Biochemist: A methionine sits on a strand of our target, a DUF4242 domain-containing protein from Alphaproteobacteria, facing a 75-residue minibinder.

The target sequence is MCVHHWNNEETKSRVKEMLDEHPHTDRQFLGFYDGEKAKALQHWGGEGDFFYCHWVAESEDDLQDAFEAFGVNNDCYTMVMEAKRFASSFDIKDEILPPFS

The starting binder, our first reference, is SEYEIDREFSLAFAEEVASQLGAEAEFLQQLEENKALFLLSDEDGNHAFMAIRKKGNVYFATLYDEEEYEEEFLN

Backbone model:
């Protein structure tokens, strides 16, 4: 789970305008952030200073390398929270969920 | 300064997570140069601890309940 905070209002406005000027699908957007060792799985945008993504990565270092390579760090600061227990109605795997403890 | 900006973002992240949980965030202590501990608490007396560390250009956070916090930091 990643919480992103725009670097500043100028960057926020510039990136939002650029994305709005280039219409794109969910497949295209997530496809930009698809690497061998880390990729974005879900994205939640809004009008505030924060936006959210769900990423999968092999390690913290691989995630950091991906954020640098994909240019995420150019536009925002990111806080990462590892989630051990996850389920999505859009991707049912019929697997036993890990315990909370 | 850049140090002040980093500290401001760690608090901003803790406050955002607390807001999502219906709670408030409070800075507890600096654990290391780039690692801080926060208390998240709500009106019902529930609380959790959040450690936020900066590693390169990214922040990493771990939530602990009371027992997990005691095991990680006190035991």
């Amino acid at each position: 789970m990643c919480v992103h905070h725009w670097n500043n209002e100028e960057t926020k406005s510039r990136v939002k305008e650029m994305l709005d000027e280039h219409p794109h699908t969910d497949r295209q957007f997530l496809g930009f952030y698809d690497g061998e060792k880390a990729k974005a799985l879900q994205h939640w945008g809004g009008e505030g200073d924060f936006f959210y993504c769900h990423w999968v990565a092999e390690s913290e270092d691989d995630l950091q390398d991906a954020f640098e390579a994909f240019g995420v760090n150019n536009d925002c600061y990111t806080m990462v929270m590892e989630a051990k227990r996850f389920a999505s109605s859009f991707d049912i795997k019929d697997e036993i969920l890990p315990p909370f403890s | 300064s850049e140090y002040e900006i980093d500290r401001e973002f760690s608090l901003a992240f803790a406050e955002e997570v607390a807001s999502q949980l219906g709670a408030e965030a409070e800075f507890l202590q600096q654990l290391e140069e780039n690692k801080a501990l926060f208390l998240l608490s709500d009106e019902d007396g529930n609380h959790a601890f959040m450690a936020i560390r900066k590693k390169g250009n990214v922040y990493f956070a771990t939530l602990y309940d009371e027992e997990e916090y005691e095991e990680e930091f006190l035991n």

Structural biologist: That residue is the target's Met79. Every structure here, and every gain, loss or tie, is a computational estimate rather than a measurement.

Biochemist: The first design changes binder glutamate 16 to lysine, valine 58 to threonine and phenylalanine 60 to tyrosine. On the target, Glu16 touches Phe50 and hydrogen-bonds to Tyr52, Val58 contacts Gln64, Phe67 and Thr78, and Phe60 meets Glu60, Gln64 and Val80. Is the binder rendered less effective?

Structural biologist: Yes, it is predicted to be less effective, with no reliable placement. Charge reversal or the added hydroxyls could be responsible.

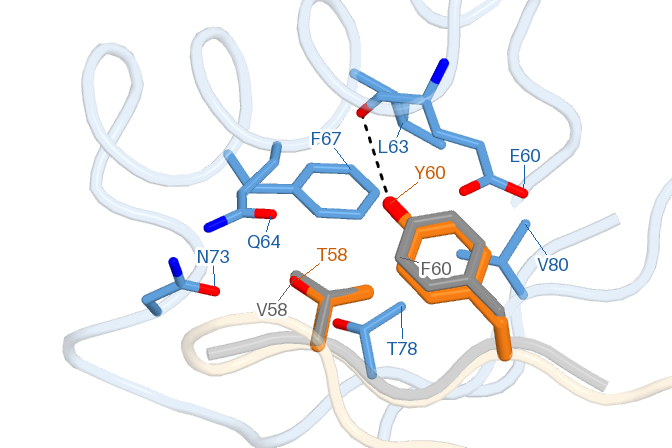
Valine 58 to threonine and phenylalanine 60 to tyrosine near target Gln64, Phe67 and Val80, with old side chains gray, new ones orange and target residues blue. In every panel, a dashed line is a polar contact in that particular model; the text goes by what most predictions agree on, which may be fewer bonds.

Biochemist: Would phenylalanine 9 to isoleucine with leucine 28 to histidine disrupt binding? Phe9, on the first helix, lies against target His5 and Tyr77; Leu28 has no stable contact.

Structural biologist: No, predicted binding is greatly enhanced, and this becomes the reference. Ile9 keeps both partners, His28 has none, and binder Met50 gains target Met79 while a few other contacts fade. That doesn't explain the gain or show which substitution provides it.

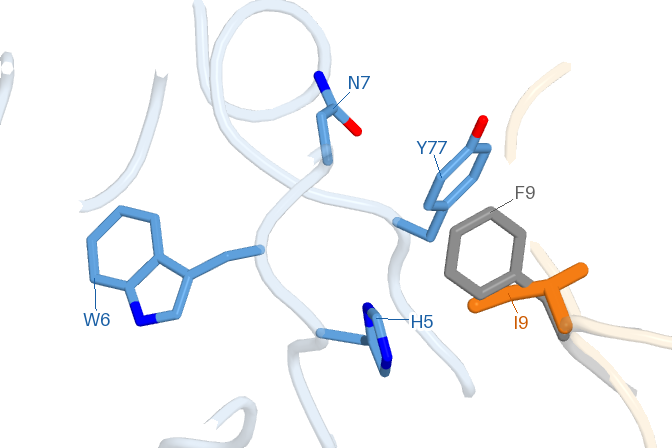
Phenylalanine 9 to isoleucine beside target His5 and Tyr77.

Biochemist: Would glutamate 16 to leucine and valine 17 to tyrosine strengthen the grip? Glu16 engages target Phe50 and Tyr52, while Val17 only grazes Met79 and Met81.

Structural biologist: No, the modelled grip weakens greatly. Leu16 keeps Phe50 but cannot hydrogen-bond to Tyr52. Tyr17 reaches Met81, yet binder Met50 and Ile52 lose Met79, perhaps displaced by the ring.

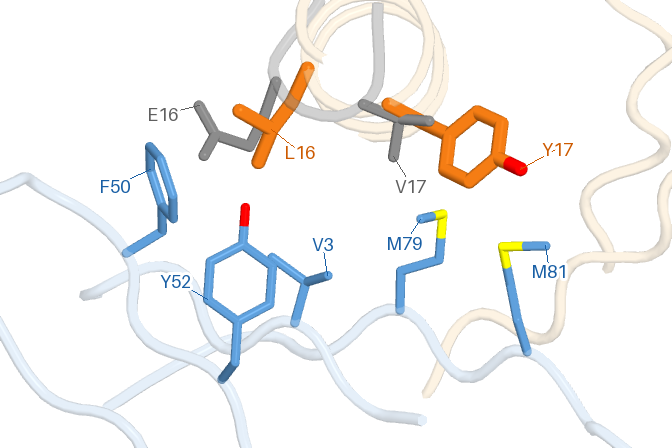
Glutamate 16 to leucine and valine 17 to tyrosine near target Phe50, Tyr52 and Met81.

Biochemist: Take serine 41 to glutamate, asparagine 57 to glutamine and phenylalanine 60 to tryptophan. Ser41 has no lasting contact, Asn57 brushes target Glu68 and Asn73, and Phe60 rests on Glu60, Gln64 and Val80. Is strength sacrificed?

Structural biologist: Yes, predicted strength falls. Gln57 and Trp60 add hydrogen bonds, and Glu41 makes no steady contact. Binder Met50 and Ile52 lose target Met79, and binder Lys55 loses target Glu60, which may outweigh the additions.

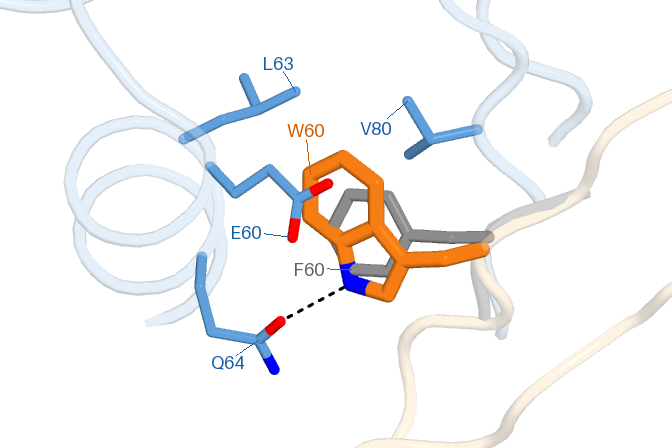
Phenylalanine 60 to tryptophan among target Glu60, Leu63, Gln64 and Val80.

Biochemist: What about isoleucine 52 to leucine with lysine 55 to histidine? Ile52 touches target Met79; Lys55 forms salt bridges with Glu60 and Asp61 and contacts Gln64. Is that binder less effective?

Structural biologist: Yes, by the predictions. Leu52 keeps Met79, but His55 retains only a backbone hydrogen bond to Gln64. Short and mostly neutral, histidine probably suits that acidic patch poorly.

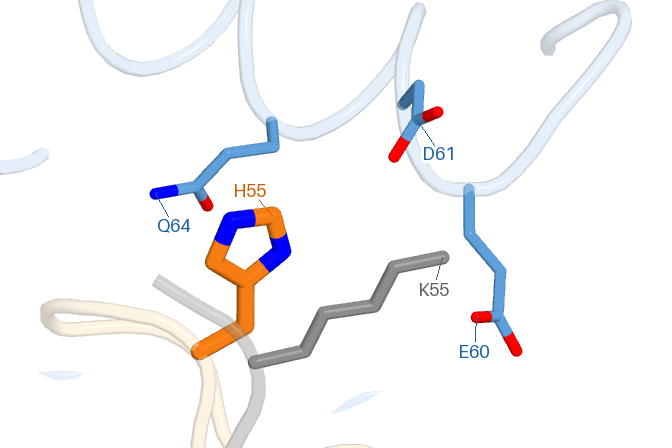
Lysine 55 to histidine near target Glu60, Asp61 and Gln64.

Biochemist: Would leucine 21 to methionine, phenylalanine 60 to tryptophan and leucine 74 to valine disrupt binding? Only Phe60 steadily touches the target, at Glu60, Gln64 and Val80.

Structural biologist: Yes, computed binding suffers. Trp60 again hydrogen-bonds to target Gln64, while the other two stay off the interface. Binder Met50, Ile52 and Lys55 lose the same contacts as in the earlier tryptophan design, suggesting the larger ring shifts the fit.

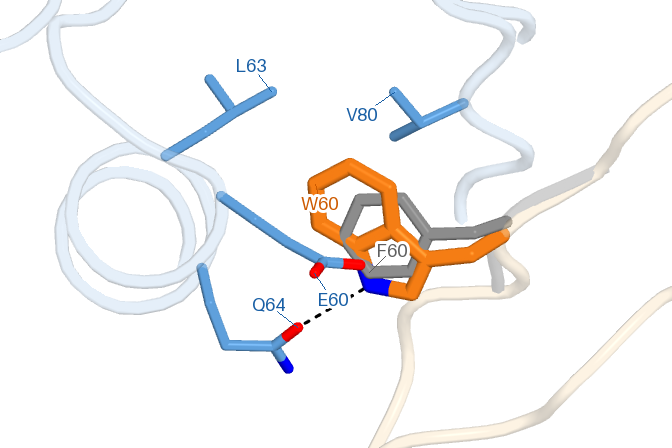
Phenylalanine 60 to tryptophan with target Glu60, Leu63, Gln64 and Val80.

Biochemist: Would phenylalanine 13 to isoleucine and glutamate 16 to aspartate tighten the grip? Phe13 nestles among target Val3, His5, Phe50, Tyr77, Thr78 and Met79, with Glu16 reaching Tyr52.

Structural biologist: No, the expected grip is far weaker, and the complex is uncertain. Isoleucine may underfill the pocket, and aspartate may fall short of Tyr52.

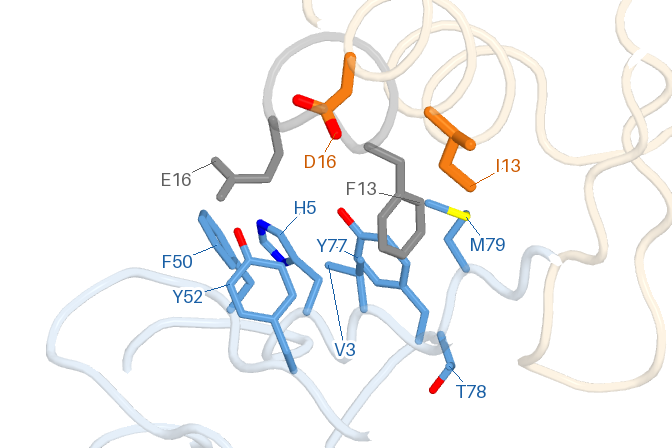
Phenylalanine 13 to isoleucine and glutamate 16 to aspartate near target His5, Phe50, Tyr52 and Met79.

Biochemist: Do arginine 53 to phenylalanine and lysine 55 to leucine sacrifice strength? Both originals pair with target Glu60, and Lys55 also with Asp61.

Structural biologist: Yes, a great deal of predicted strength. Phe53 hardly reaches Glu60, and Leu55 merely leans on both acids. Carboxylates probably gain little from greasy neighbours.

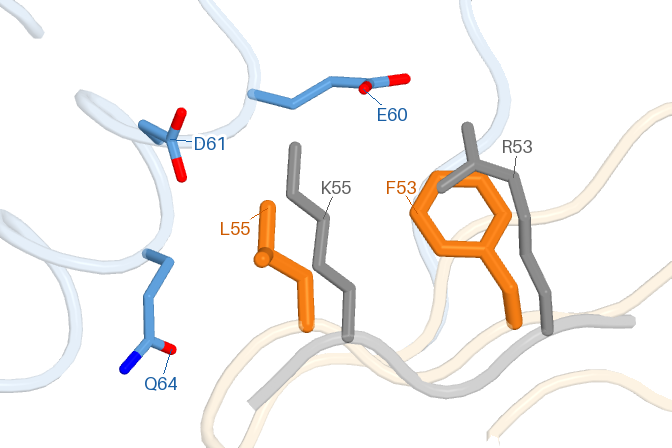
Arginine 53 to phenylalanine and lysine 55 to leucine facing target Glu60 and Asp61.

Biochemist: Do isoleucine 9 to leucine and isoleucine 52 to threonine make the binder less effective? Ile9 contacts target His5 and Tyr77, and Ile52 contacts Met79.

Structural biologist: Yes, the models rate it lower. Leu9 keeps both partners, but Thr52 loses Met79, plausibly because it is smaller and more polar.

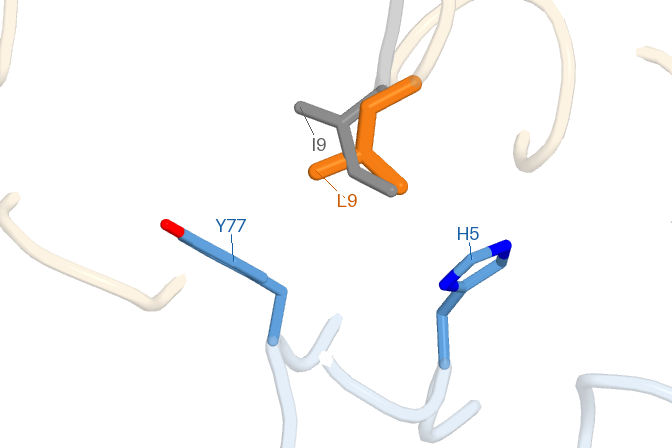
Isoleucine 9 to leucine beside target His5 and Tyr77.

Biochemist: Would glutamate 16 to methionine, asparagine 57 to tyrosine and tyrosine 59 to histidine disrupt binding? Glu16 bonds to target Tyr52 and Asn57 skims Asn73. Tyr59 covers Met79 and pairs its backbone with Thr78 and Val80, strand to strand.

Structural biologist: Yes, predicted binding is badly disrupted, with no dependable arrangement. Losing glutamate's hydrogen bond and putting a polar ring against methionine are both suspects.

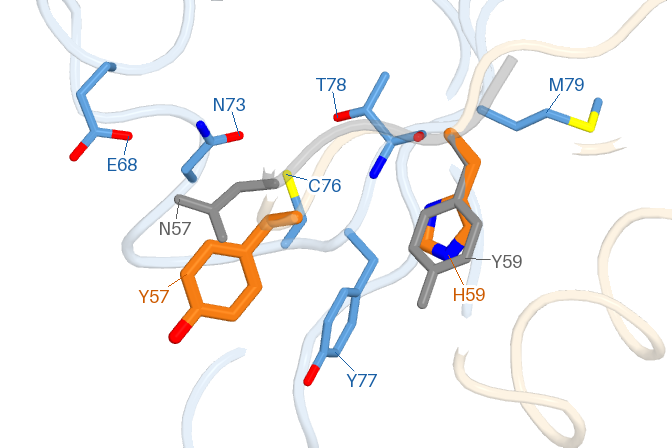
Asparagine 57 to tyrosine and tyrosine 59 to histidine near target Asn73, Tyr77 and Met79.

Biochemist: Would glutamate 16 to tryptophan, glutamine 20 to tyrosine and tyrosine 59 to histidine strengthen the grip? Glu16 bonds to target Tyr52, Gln20 just brushes it, and Tyr59 lies on Met79.

Structural biologist: No, the computed grip is much weaker, again without a trustworthy complex. The same suspects apply, and two new rings might crowd Tyr52.

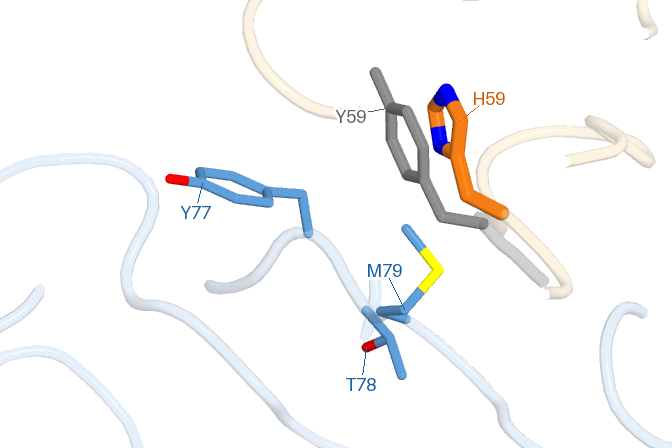
Tyrosine 59 to histidine beside target Tyr77, Thr78 and Met79.

Biochemist: Do lysine 55 to isoleucine and alanine 61 to leucine cost strength? Lys55 pairs with target Glu60 and Asp61; Ala61 touches Met79 and bonds to Val80 backbone to backbone.

Structural biologist: Yes, expected strength drops sharply, and no convincing placement emerges. Isoleucine cannot form salt bridges, and leucine may be too bulky where the strands meet.

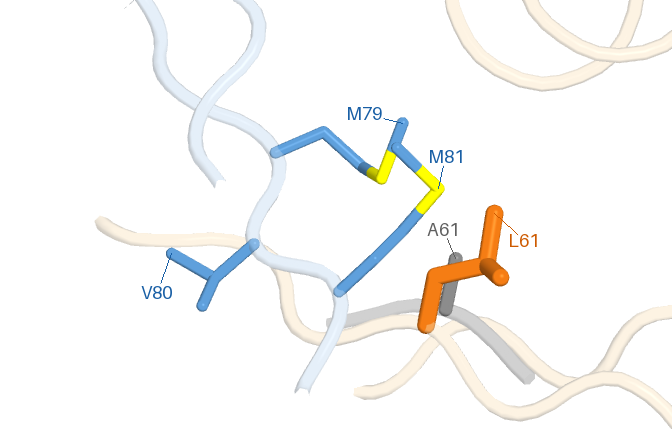
Alanine 61 to leucine near target Met79, Val80 and Met81.

Biochemist: Consider glutamate 16 to lysine, tyrosine 59 to methionine and alanine 61 to leucine. Glu16 engages target Tyr52, and the other two flank Met79. Is this less effective?

Structural biologist: Yes, far less in the predictions, which cannot settle on a complex. Altering both sides of Met79 may upset strand pairing, though the charge reversal could also matter.

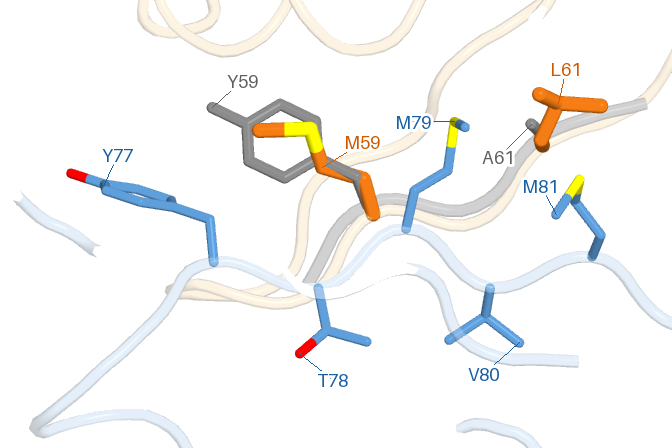
Tyrosine 59 to methionine and alanine 61 to leucine along target Tyr77 to Met81.

Biochemist: Would isoleucine 52 to leucine, asparagine 57 to glutamine and phenylalanine 60 to tryptophan disrupt binding? Ile52 touches target Met79, Asn57 grazes Glu68 and Asn73, and Phe60 meets Glu60, Gln64 and Val80.

Structural biologist: No, predicted binding is enhanced, making this the reference. Gln57 hydrogen-bonds to target Asn7 and the backbones of Asn73 and Cys76, and extends strand pairing at Thr78. Trp60 adds packing against target Leu63 and a hydrogen bond to Gln64, though binder Lys55 loses Glu60. That pair lost ground earlier alongside binder Glu41 and Ile52. Here Leu52 holds target Met79, so leucine may accommodate the shifted fit, although omitting Glu41 could also help.

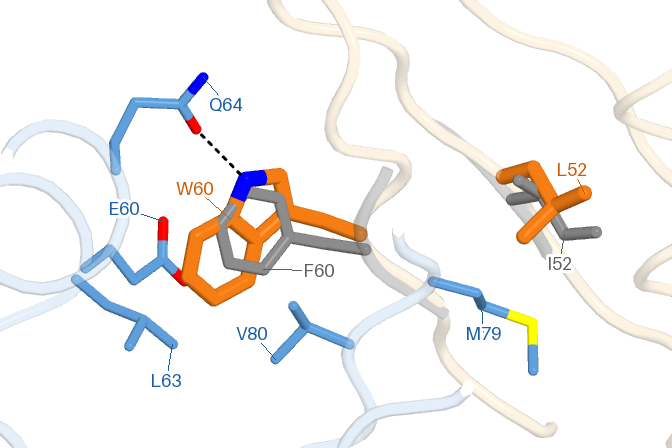
Isoleucine 52 to leucine and phenylalanine 60 to tryptophan near target Gln64, Met79 and Val80.

Biochemist: Would isoleucine 9 to leucine, lysine 55 to tyrosine and alanine 61 to lysine improve the grip? Ile9 now touches target Tyr77, Lys55 Asp61 and Gln64, and Ala61 Met79 and Val80.

Structural biologist: No, the modelled grip is far weaker, and the placement is doubtful. Tyrosine removes a charge from the acidic patch, while lysine probably crowds a nonpolar spot.

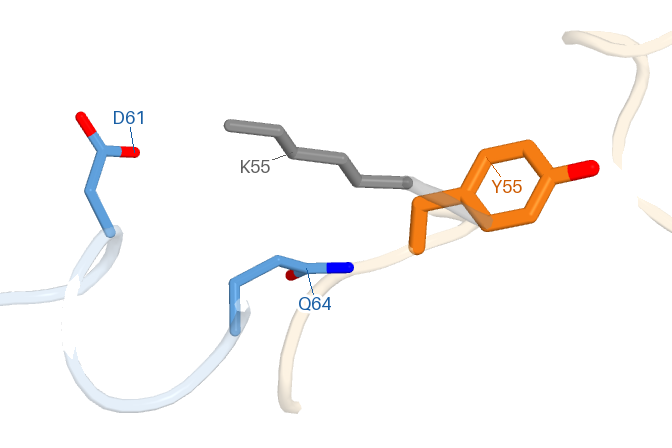
Lysine 55 to tyrosine, laid onto the earlier design's pose, near target Asp61 and Gln64.

Biochemist: Do tyrosine 59 to phenylalanine and leucine 63 to phenylalanine sacrifice strength? They contact target Met79 and Met81 respectively.

Structural biologist: No, predicted strength is roughly preserved, and the reference stays. Both rings keep those partners, and Phe59 maintains strand pairing while adding target Tyr77. The hydroxyl seems dispensable.

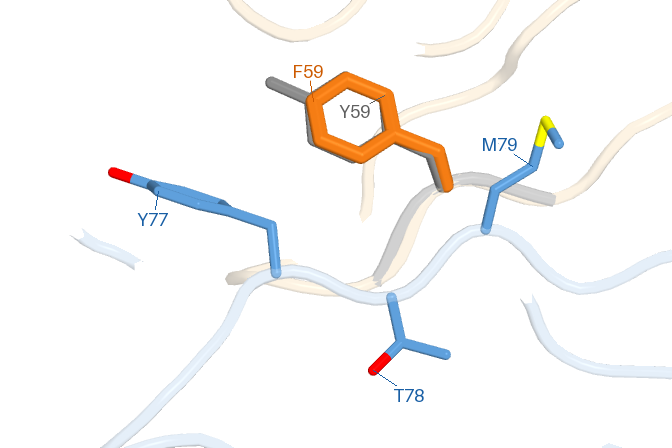
Tyrosine 59 to phenylalanine beside target Tyr77, Thr78 and Met79.

Biochemist: Do isoleucine 9 to serine, phenylalanine 13 to tyrosine and leucine 63 to methionine leave the binder less effective? Ile9 touches target Tyr77, Phe13 fills the pocket between Val3 and Met79, and binder Leu63 meets Met81.

Structural biologist: Yes, it is computed to be far less effective. Ser9 loses contact, and Tyr13 bonds to the backbone of Tyr77 but gives up Val3 and Thr78. Met63 keeps Met81, so poorer helix packing is the likelier cause.

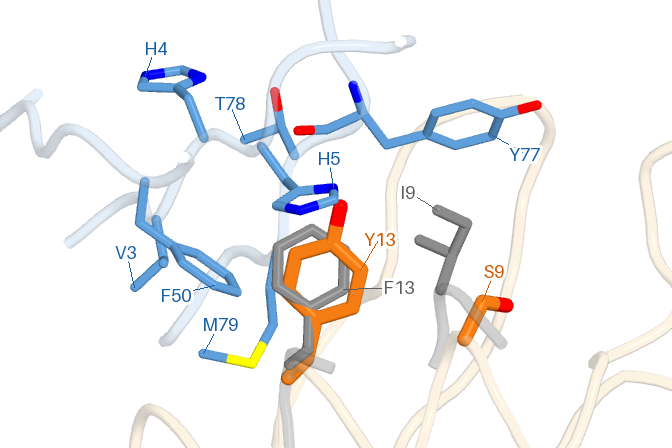
Isoleucine 9 to serine and phenylalanine 13 to tyrosine near target Val3, His5 and Tyr77.

Biochemist: Which design is best overall?

Structural biologist: The one carrying Ile9, His28, Leu52, Gln57 and Trp60, predicted to bind far better than the start, with a confidently modelled interface.

Its sequence is SEYEIDREISLAFAEEVASQLGAEAEFHQQLEENKALFLLSDEDGNHAFMALRKKGQVYWATLYDEEEYEEEFLN

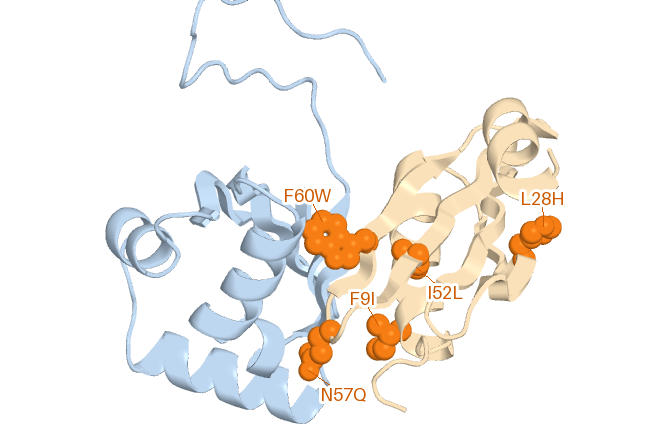
The final complex, with the target pale blue, the binder pale orange and side chains that differ from the start as orange spheres.

Biochemist: What does this target want from a binder?

Structural biologist: Substitutions came in groups, so individual preferences are inferences. The predictions favor a binder strand paired with target Thr78 and Val80, and nonpolar cover for Met79, including Leu52, an aromatic at 59 and a small Ala61. On the binder's helix, they favor Ile9 against target Tyr77, Phe13 in its pocket and Glu16 reaching target Tyr52. Binder Arg53 and Lys55 complement target Glu60 and Asp61, while Gln57 and Trp60 add hydrogen bonds, paying off only in the design with Leu52. They disfavor stripping those charges, enlarging Ala61, and placing small polar side chains at binder positions 9 or 52.